The target is a BD-FAE-like domain-containing protein from Enterococcus.

Target sequence: MKILPITMEDTQNKLTVHAMGYVMDTIPEIDPNRRRPAIIICPGGGYHRLSPRESEPVAIQMLALGYQAFILQYSVDAESFYPKQLFQLAHLIRYVRQHAMEFTVDPEKIVVAGFSAVGHLT

Starting antibody Fv, with its heavy chain (HC) and light chain (LC) each numbered sequentially: VH: QVQLVQSGAEVKKPGASVKVSCKASGYTNYYFAFEWVRQAPRQGLEWMGEIYPVLGLTRLNQKFKDRVTMTRDTSTSTVYMELSSLRSEDTAVYYCAREDARNGGLYWGQGTLVTVSS VL: DIVMTQTPLSLSVTPGQPASISCRSSQSVQYKNGKNFLYWYLHKPGQPPQLLIYEASNRASGVPDRFSGSGSGTDFTLKISRVEAEDVGVYYCMQDTLSRLTFGGGTKVEIK

In silico complex, binder last:
């Protein structure tokens, strides 16, 4: 398992995205070509009782269920609010897809949890 | 592969509105954006905006922001682009497109010709 | 916005001869992982654009090996080693970074 800090900057839109990836390694002797679905966890964004501290245990549980897990880390400054957080989420979705080989992710199987719109863990 | 099927050609008068649909057939991940791109005669490709259907998030080209609306209907796997206050220079082929998850390039709908004439 | 500048605006090529198209971006389209989010399309009249090259240098499925892409950062090139009649059309580069999508102005390739 690797814990990977992720930082993205969109200088044109003055948008910075921070996230933490929880990525299981492949076991080459068993399945060197395994690709996992990815789940992006939005603490506090769409699930009101899920604090940032509670997100890491959720990420670990998702790893046990066969996902690669990514926690979106919101800025704590006063300007980090809706819809800026949705743009941050959209950028993280793109980032995970674009780096799917690095993360051993199936780029067609990315889901979001903790967002108020419909997001399924299946 | 997912196929994007667009609504048919339309002829409009100046000042009218047009709404173009784009239906995704087959399996697709709706956390990805759908892009709208147009090409006027003898001109290049012009990005109009994008919509993330599940997120309900849109990002529009400032050139069109006052005249374009992008919506979705996730139950029918369809996204829409509506352009209002049409002018003759809005005569173009309008494409929807979506990023291919594996290579990051766009795969495109067949295009919708919109003709604005008096 | 990231401005994409293509040169030349048009090429007239004898069949079987090479062609080269340049694309320059106003800002780097390269991410920290070394990937360049630069794409090449061929647009023929009456058809949607066709992806030729993804991530600057990789051929899309079904694209002949006479097409190749190269470059990084801000300067990119599409080469056709031997132009054939079916290669006629307008070629576009596109960037797909965290900025909005932008396209080059296009390069028209014709057969002499």
């Amino acid at each position: 398992m690797k814990i990977l800090p992720i930082t993205m900057e969109d200088t044109q839109n003055k948008l910075t995205v921070h996230a933490m990836g929880y990525v299981m390694d492949t076991i080459p002797e068993i399945d060197p070509n395994r690709r996992r679905p990815a789940i992006i966890i939005c603490p506090g964004g769409g699930y009101h009782r899920l604090s940032p501290r509670e997100s890491e245990p959720v990420a670990i549980q998702m790893l046990a269920l066969g996902y690669q897990a990514f926690i979106l880390q919101y800025s704590v400054d006063a300007e980090s609010f809706y819809p800026k957080q949705l743009f941050q989420l959209a950028h993280l979705i793109r980032y995970v897809r674009q780096h799917a080989m690095e993360f051993t992710v199936d780029p067609e199987k990315i889901v979001v949890a903790g967002f108020s719109a419909v997001g399924h863990l299946t | 592969q997912v196929q994007l099927v667009q609504s048919g050609a339309e002829v409009k008068k100046p000042g009218a509105s047009v709404k173009v649909s784009c239906k995704a057939s087959g399996y697709t991940n709706y956390y990805f954006a759908f892009e709208w791109v147009r090409q006027a005669p003898r001109q290049g490709l012009e990005w109009m905006g994008e919509i993330y259907p599940v997120l309900g998030l849109t990002r529009l080209n400032q050139k069109f922001k006052d005249r374009v609306t992008m919506t979705r209907d996730t139950s029918t796997s369809t996204v829409y682009m509506e352009l209002s206050s049409l002018r003759s220079e809005d005569t173009a082929v309008y494409y929807c497109a979506r990023e291919d998850a594996r290579n990051g390039g766009l795969y495109w709908g067949q295009g919708t010709l919109v003709t604005v004439s008096s | 916005d990231i401005v994409m500048t293509q040169t030349p605006l048009s090429l007239s090529v004898t069949p079987g001869q090479p062609a080269s198209i340049s694309c320059r971006s106003s800002q780097s389209v390269q991410y920290k992982n070394g990937k360049n989010f630069l794409y090449w399309y061929l647009h023929k009249p009456g058809q949607p654009p066709q992806l030729l090259i993804y991530e600057a240098s990789n051929r899309a499925s079904g694209v002949p090996d006479r097409f190749s892409g190269s470059g990084s950062g801000t300067d990119f090139t599409l080469k056709i080693s031997r132009v054939e009649a079916e290669d006629v059309g307008v070629y576009y580069c596109m960037q797909d970074t965290l900025s909005r999508l932008t396209f080059g102005g296009g390069t028209k390739v014709e057969i002499k």

Nothing here was measured in the laboratory: the structures and all effects on binding are computed predictions.

The first variant was HC L55M/A101V/R102Y. In CDR-H2, L55 lay against target A90 and F115. In CDR-H3, A101 touched target P107 and E108, and R102 formed salt bridges with target D106 and E108. The combination was predicted to be strongly deleterious, and the starting design remained the running best. No reliable binding geometry emerged. Lost charge pairing may have contributed, but no single mutation could be blamed.

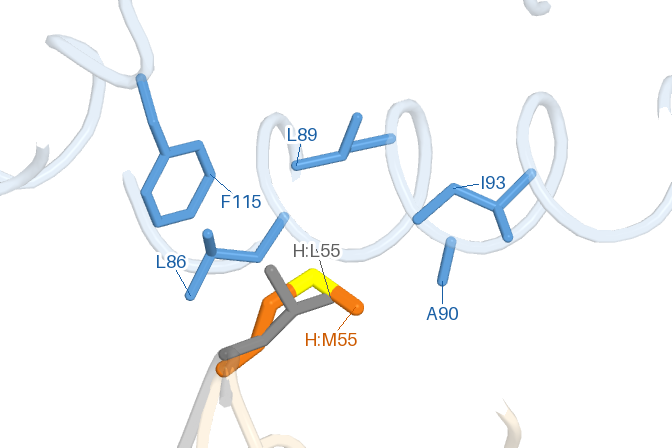
HC L55M near target L86, L89, A90, I93 and F115, with the old side chain gray, the new one orange and target residues blue. Throughout, dashed lines are the polar contacts of just the one model drawn; the discussion ignores those that don't recur across predictions.

HC A101E alone replaced the alanine beside target P107 and E108. This variant was predicted to bind far more weakly and was dropped. Its placement on the target was uncertain, but glutamate may have been too large for the space, or repelled by target E108.

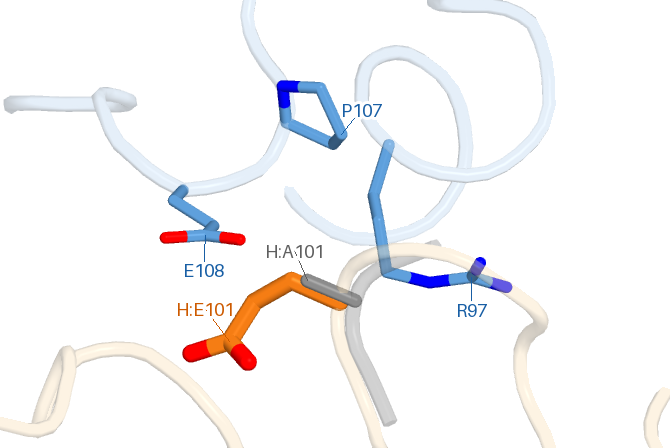
HC A101E beside target R97, P107 and E108.

LC L98Q changed a CDR-L3 leucine that rested on target M8 and H91. The mutation was expected to hurt, so leucine stayed. The complex could not be modelled with confidence; a polar amide was plausibly a poor substitute for nonpolar packing against methionine and a histidine ring.

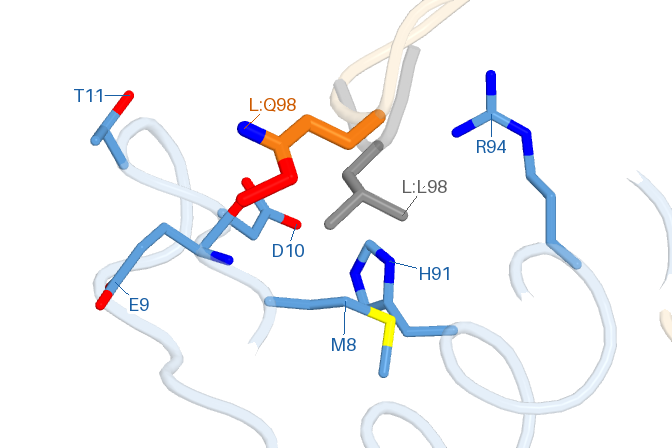
LC L98Q among target M8, D10, H91 and R94.

LC Y31D replaced a CDR-L1 tyrosine that leaned on H99, in a target helix. It was predicted to stabilize the complex greatly, and the variant became the running best. Aspartate hydrogen-bonded to H99, suggesting that a short, acidic partner suited this histidine better than an aromatic ring. Elsewhere, HC L55 gained contact with target L89, while LC N33 lost its packing against H99.

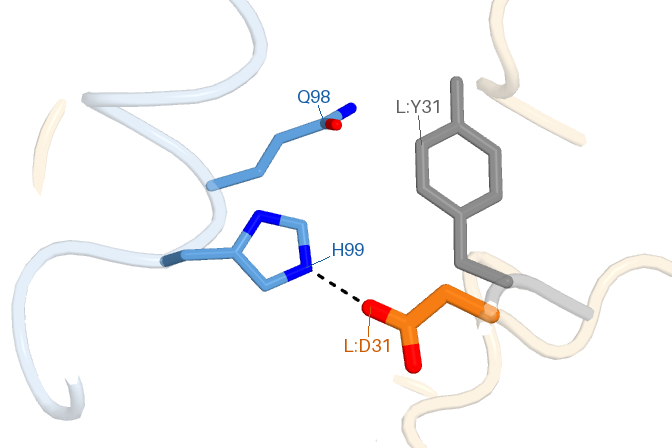
LC Y31D beside target Q98 and H99.

HC Y31M changed a CDR-H1 tyrosine that covered target I93, V111 and V112. Weaker binding was predicted, and tyrosine was retained. Methionine still touched I93 and V112 and made a backbone hydrogen bond to target R97, but no longer reached V111. HC N29 also lost its bond to the target I110 backbone, and HC L55 its contact with target L89. The broad ring probably filled this hydrophobic patch better than a flexible chain.

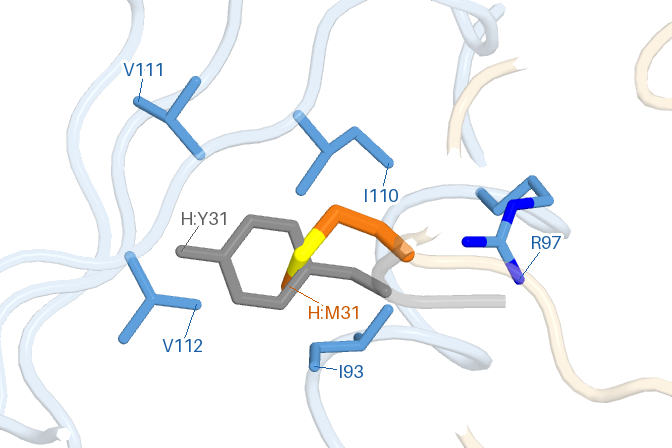
HC Y31M among target I93, R97, I110, V111 and V112.

LC D31Q exchanged the aspartate bonded to target H99 for a longer, neutral amide. The change was predicted to be harmful, so aspartate stayed. Glutamine made no lasting target contact. Polarity alone apparently was not enough, and length, charge or both seemed to matter.

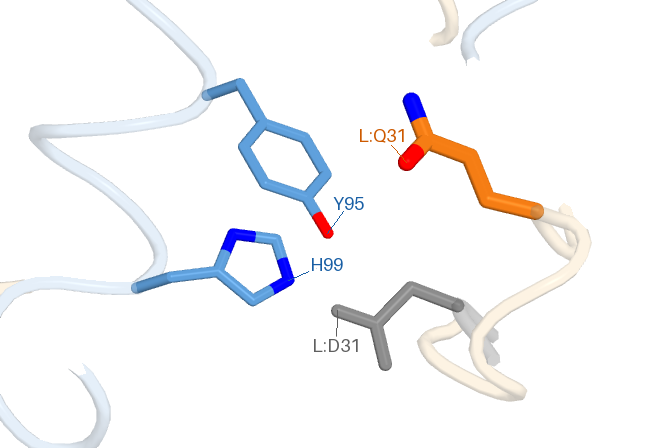
LC D31Q near target Y95 and H99.

LC F37S removed a CDR-L1 ring that lay against target Q98. It was predicted to destabilize the complex severely and was discarded. Serine had no persistent contact with the target, although HC Y31 gained a backbone hydrogen bond to target R97. So small a side chain likely left a gap beside Q98.

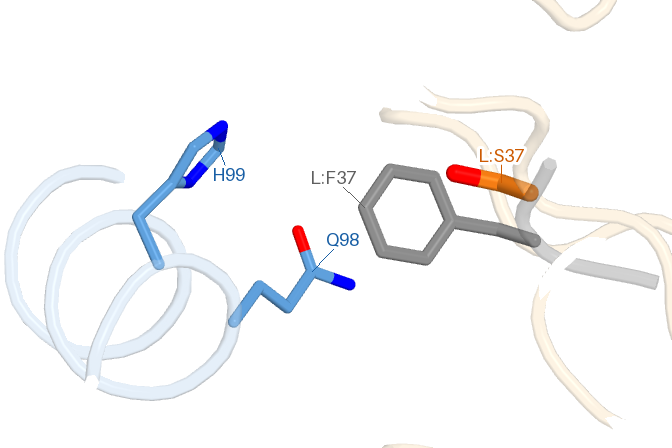
LC F37S beside target Q98 and H99.

LC F37L put leucine in place of the same ring on target Q98. This variant was predicted to bind more weakly than the running best, though the loss was smaller than with serine, and phenylalanine remained. Leucine did keep the Q98 contact. Together, the two variants suggested that nonpolar bulk did part of the job and a flat aromatic face did it better.

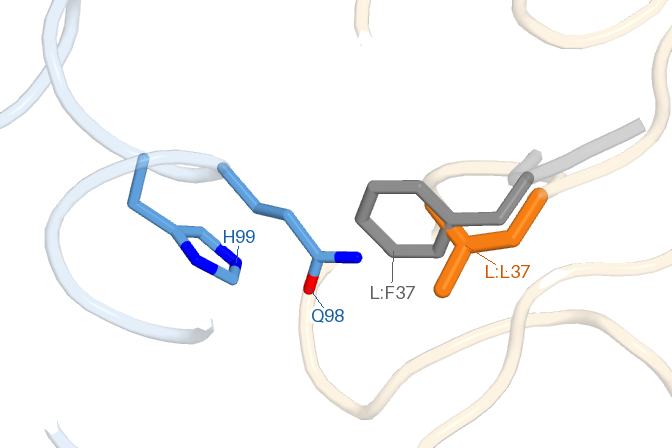
LC F37L beside target Q98 and H99.

HC N29F/R102F came together with LC D96K. HC N29 had hydrogen-bonded to the backbone of target E108 and I110, and HC R102 had paired with target D106 and E108. LC D96 had a salt bridge to target R94 and a backbone hydrogen bond to target Q98. The set was expected to hurt badly and was not kept. No dependable structure resulted. Lost polar bonds and a lysine placed near R94 were plausible causes, but could not be separated.

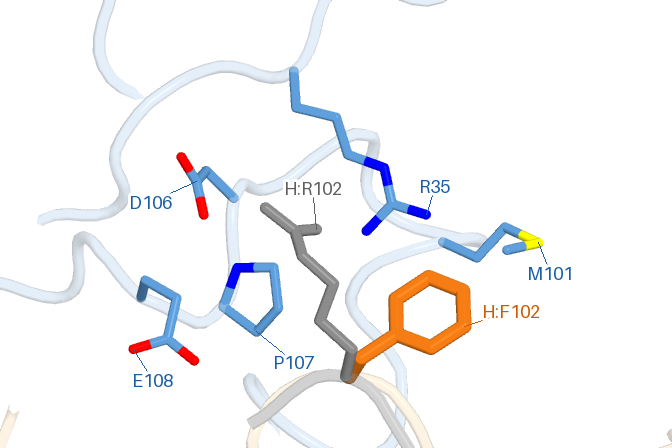
HC R102F near target R35, M101, D106, P107 and E108.

HC L57I altered the branching of a CDR-H2 side chain touching target L86 and F87. The prediction was neutral, leaving the running best unchanged. Isoleucine touched the same residues, so this helical surface seemed to accept either hydrophobic shape.

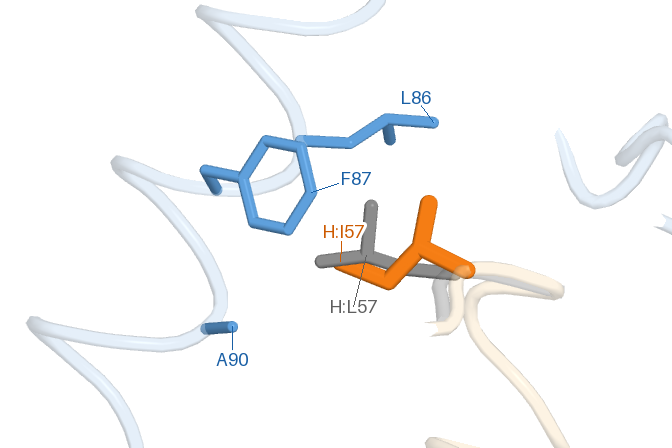
HC L57I against target L86, F87 and A90.

HC Y52W enlarged a CDR-H2 aromatic that sat on target A90 and hydrogen-bonded to target R94. It was predicted to be beneficial and joined LC Y31D in the running best. Tryptophan gave up the hydrogen bond but covered target I93 as well as A90, and the wider hydrophobic contact probably outweighed that loss. HC N29 also gained packing against target E108 and HC Y31 a backbone hydrogen bond to target R97, while HC L55 lost target L89.

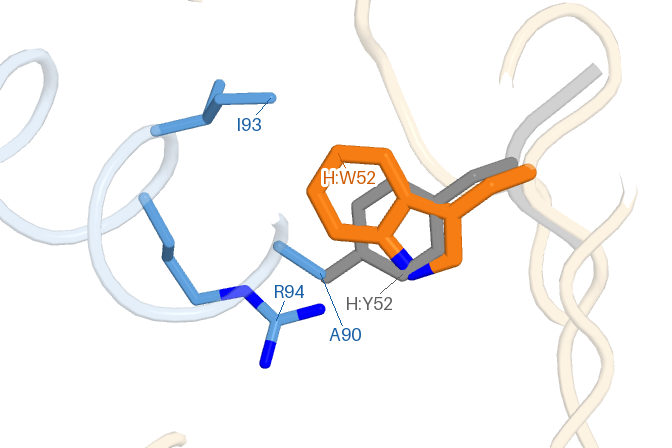
HC Y52W against target A90, I93 and R94.

The next variant combined HC V54A/L57V with LC N36Q. HC V54 had only grazed target F115, HC L57 lay on target L86 and F87, and LC N36 had no consistent partner on the target. The set was predicted to be harmless but offered no clear gain, and was not adopted. Valine preserved the contacts at HC 57, while neither of the other new residues engaged the target, which may explain the indifference. A new salt bridge from HC R59 to target D10 and contact between LC K35 and target H99 brought no evident net benefit.

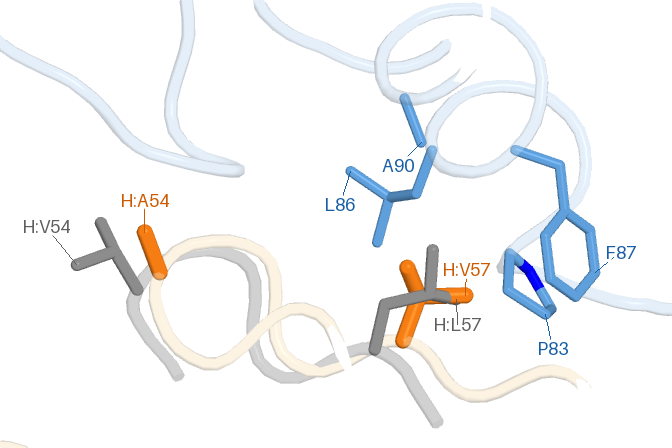
HC V54A/L57V with target P83, L86, F87 and A90.

HC V54A was then paired with LC D96F/R100S in CDR-L3. In the running best, HC V54 brushed target F115, LC D96 now only skimmed target R94 and Q98, and LC R100 made no regular contact. The variant was predicted to bind more tightly and became the running best. LC F96 packed against R94, while LC S100 lightly touched target Q12 and HC A54 target A117. LC L98 gained contact with R94 and a backbone hydrogen bond to target H91; HC L55 regained target L89, and HC R59 lost target F87. A ring against arginine may have served better than a loosely engaged acid, but none of these mutations was tested alone.

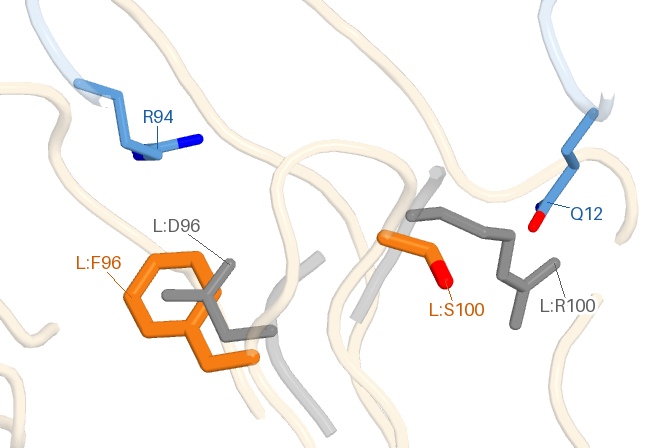
LC D96F/R100S near target Q12 and R94.

HC L57F put an aromatic ring where leucine met target L86 and F87. It was expected neither to help nor to hurt, and leucine stayed. Phenylalanine kept both contacts and reached target P83, and HC R59 again touched F87. As with isoleucine and valine, covering L86 and F87 appeared to be sufficient.

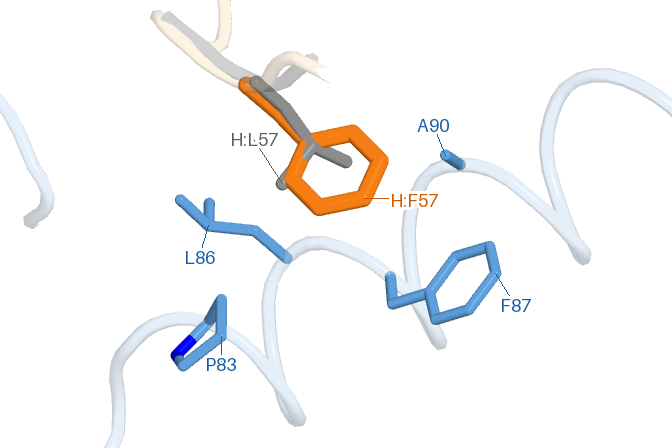
HC L57F against target P83, L86, F87 and A90.

The best design overall carried HC Y52W/V54A and LC Y31D/D96F/R100S. It was predicted to bind far more tightly than the start, with a confidently modelled interface.

Final sequence: VH: QVQLVQSGAEVKKPGASVKVSCKASGYTNYYFAFEWVRQAPRQGLEWMGEIWPALGLTRLNQKFKDRVTMTRDTSTSTVYMELSSLRSEDTAVYYCAREDARNGGLYWGQGTLVTVSS VL: DIVMTQTPLSLSVTPGQPASISCRSSQSVQDKNGKNFLYWYLHKPGQPPQLLIYEASNRASGVPDRFSGSGSGTDFTLKISRVEAEDVGVYYCMQFTLSSLTFGGGTKVEIK

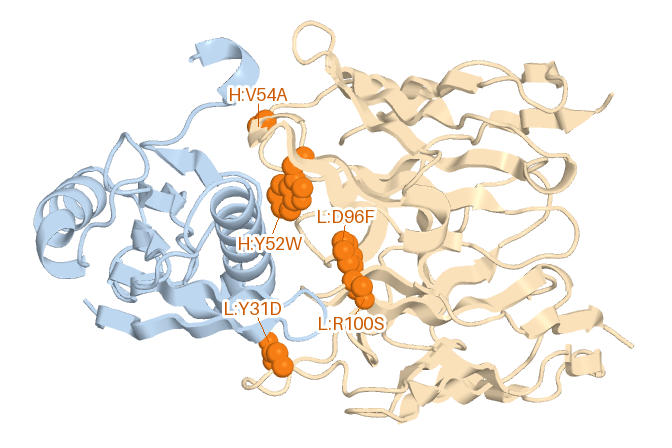
The whole final complex, with the target pale blue, the binder pale orange and side chains that differ from the start as orange spheres.

The predictions favored a binder that covered the target's helical stretch from L86 to H99 with hydrophobic, often aromatic, side chains. That meant tyrosine at HC 31 across target I93, V111 and V112, tryptophan at HC 52 over A90 and I93, phenylalanine at LC 37 on Q98, and leucine at LC 98 by M8 and H91. HC 57 tolerated several nonpolar shapes, with no reward for extra bulk.

Among polar contacts, the predictions favored a short acid at LC 31 for target H99. In the final model, target R94 paired with HC E35 and E50 while packing against HC W52 and LC F96 and L98, and HC N29 held the target backbone at E108 and I110.

The changes to avoid were removing the rings at HC 31 or LC 37, placing glutamine at LC 31 or LC 98, and putting glutamate at HC 101 beside target E108. Lysine at LC 96 and aromatics at HC 29 or HC 102 appeared only in strongly disfavored combinations, so the case against each was less certain.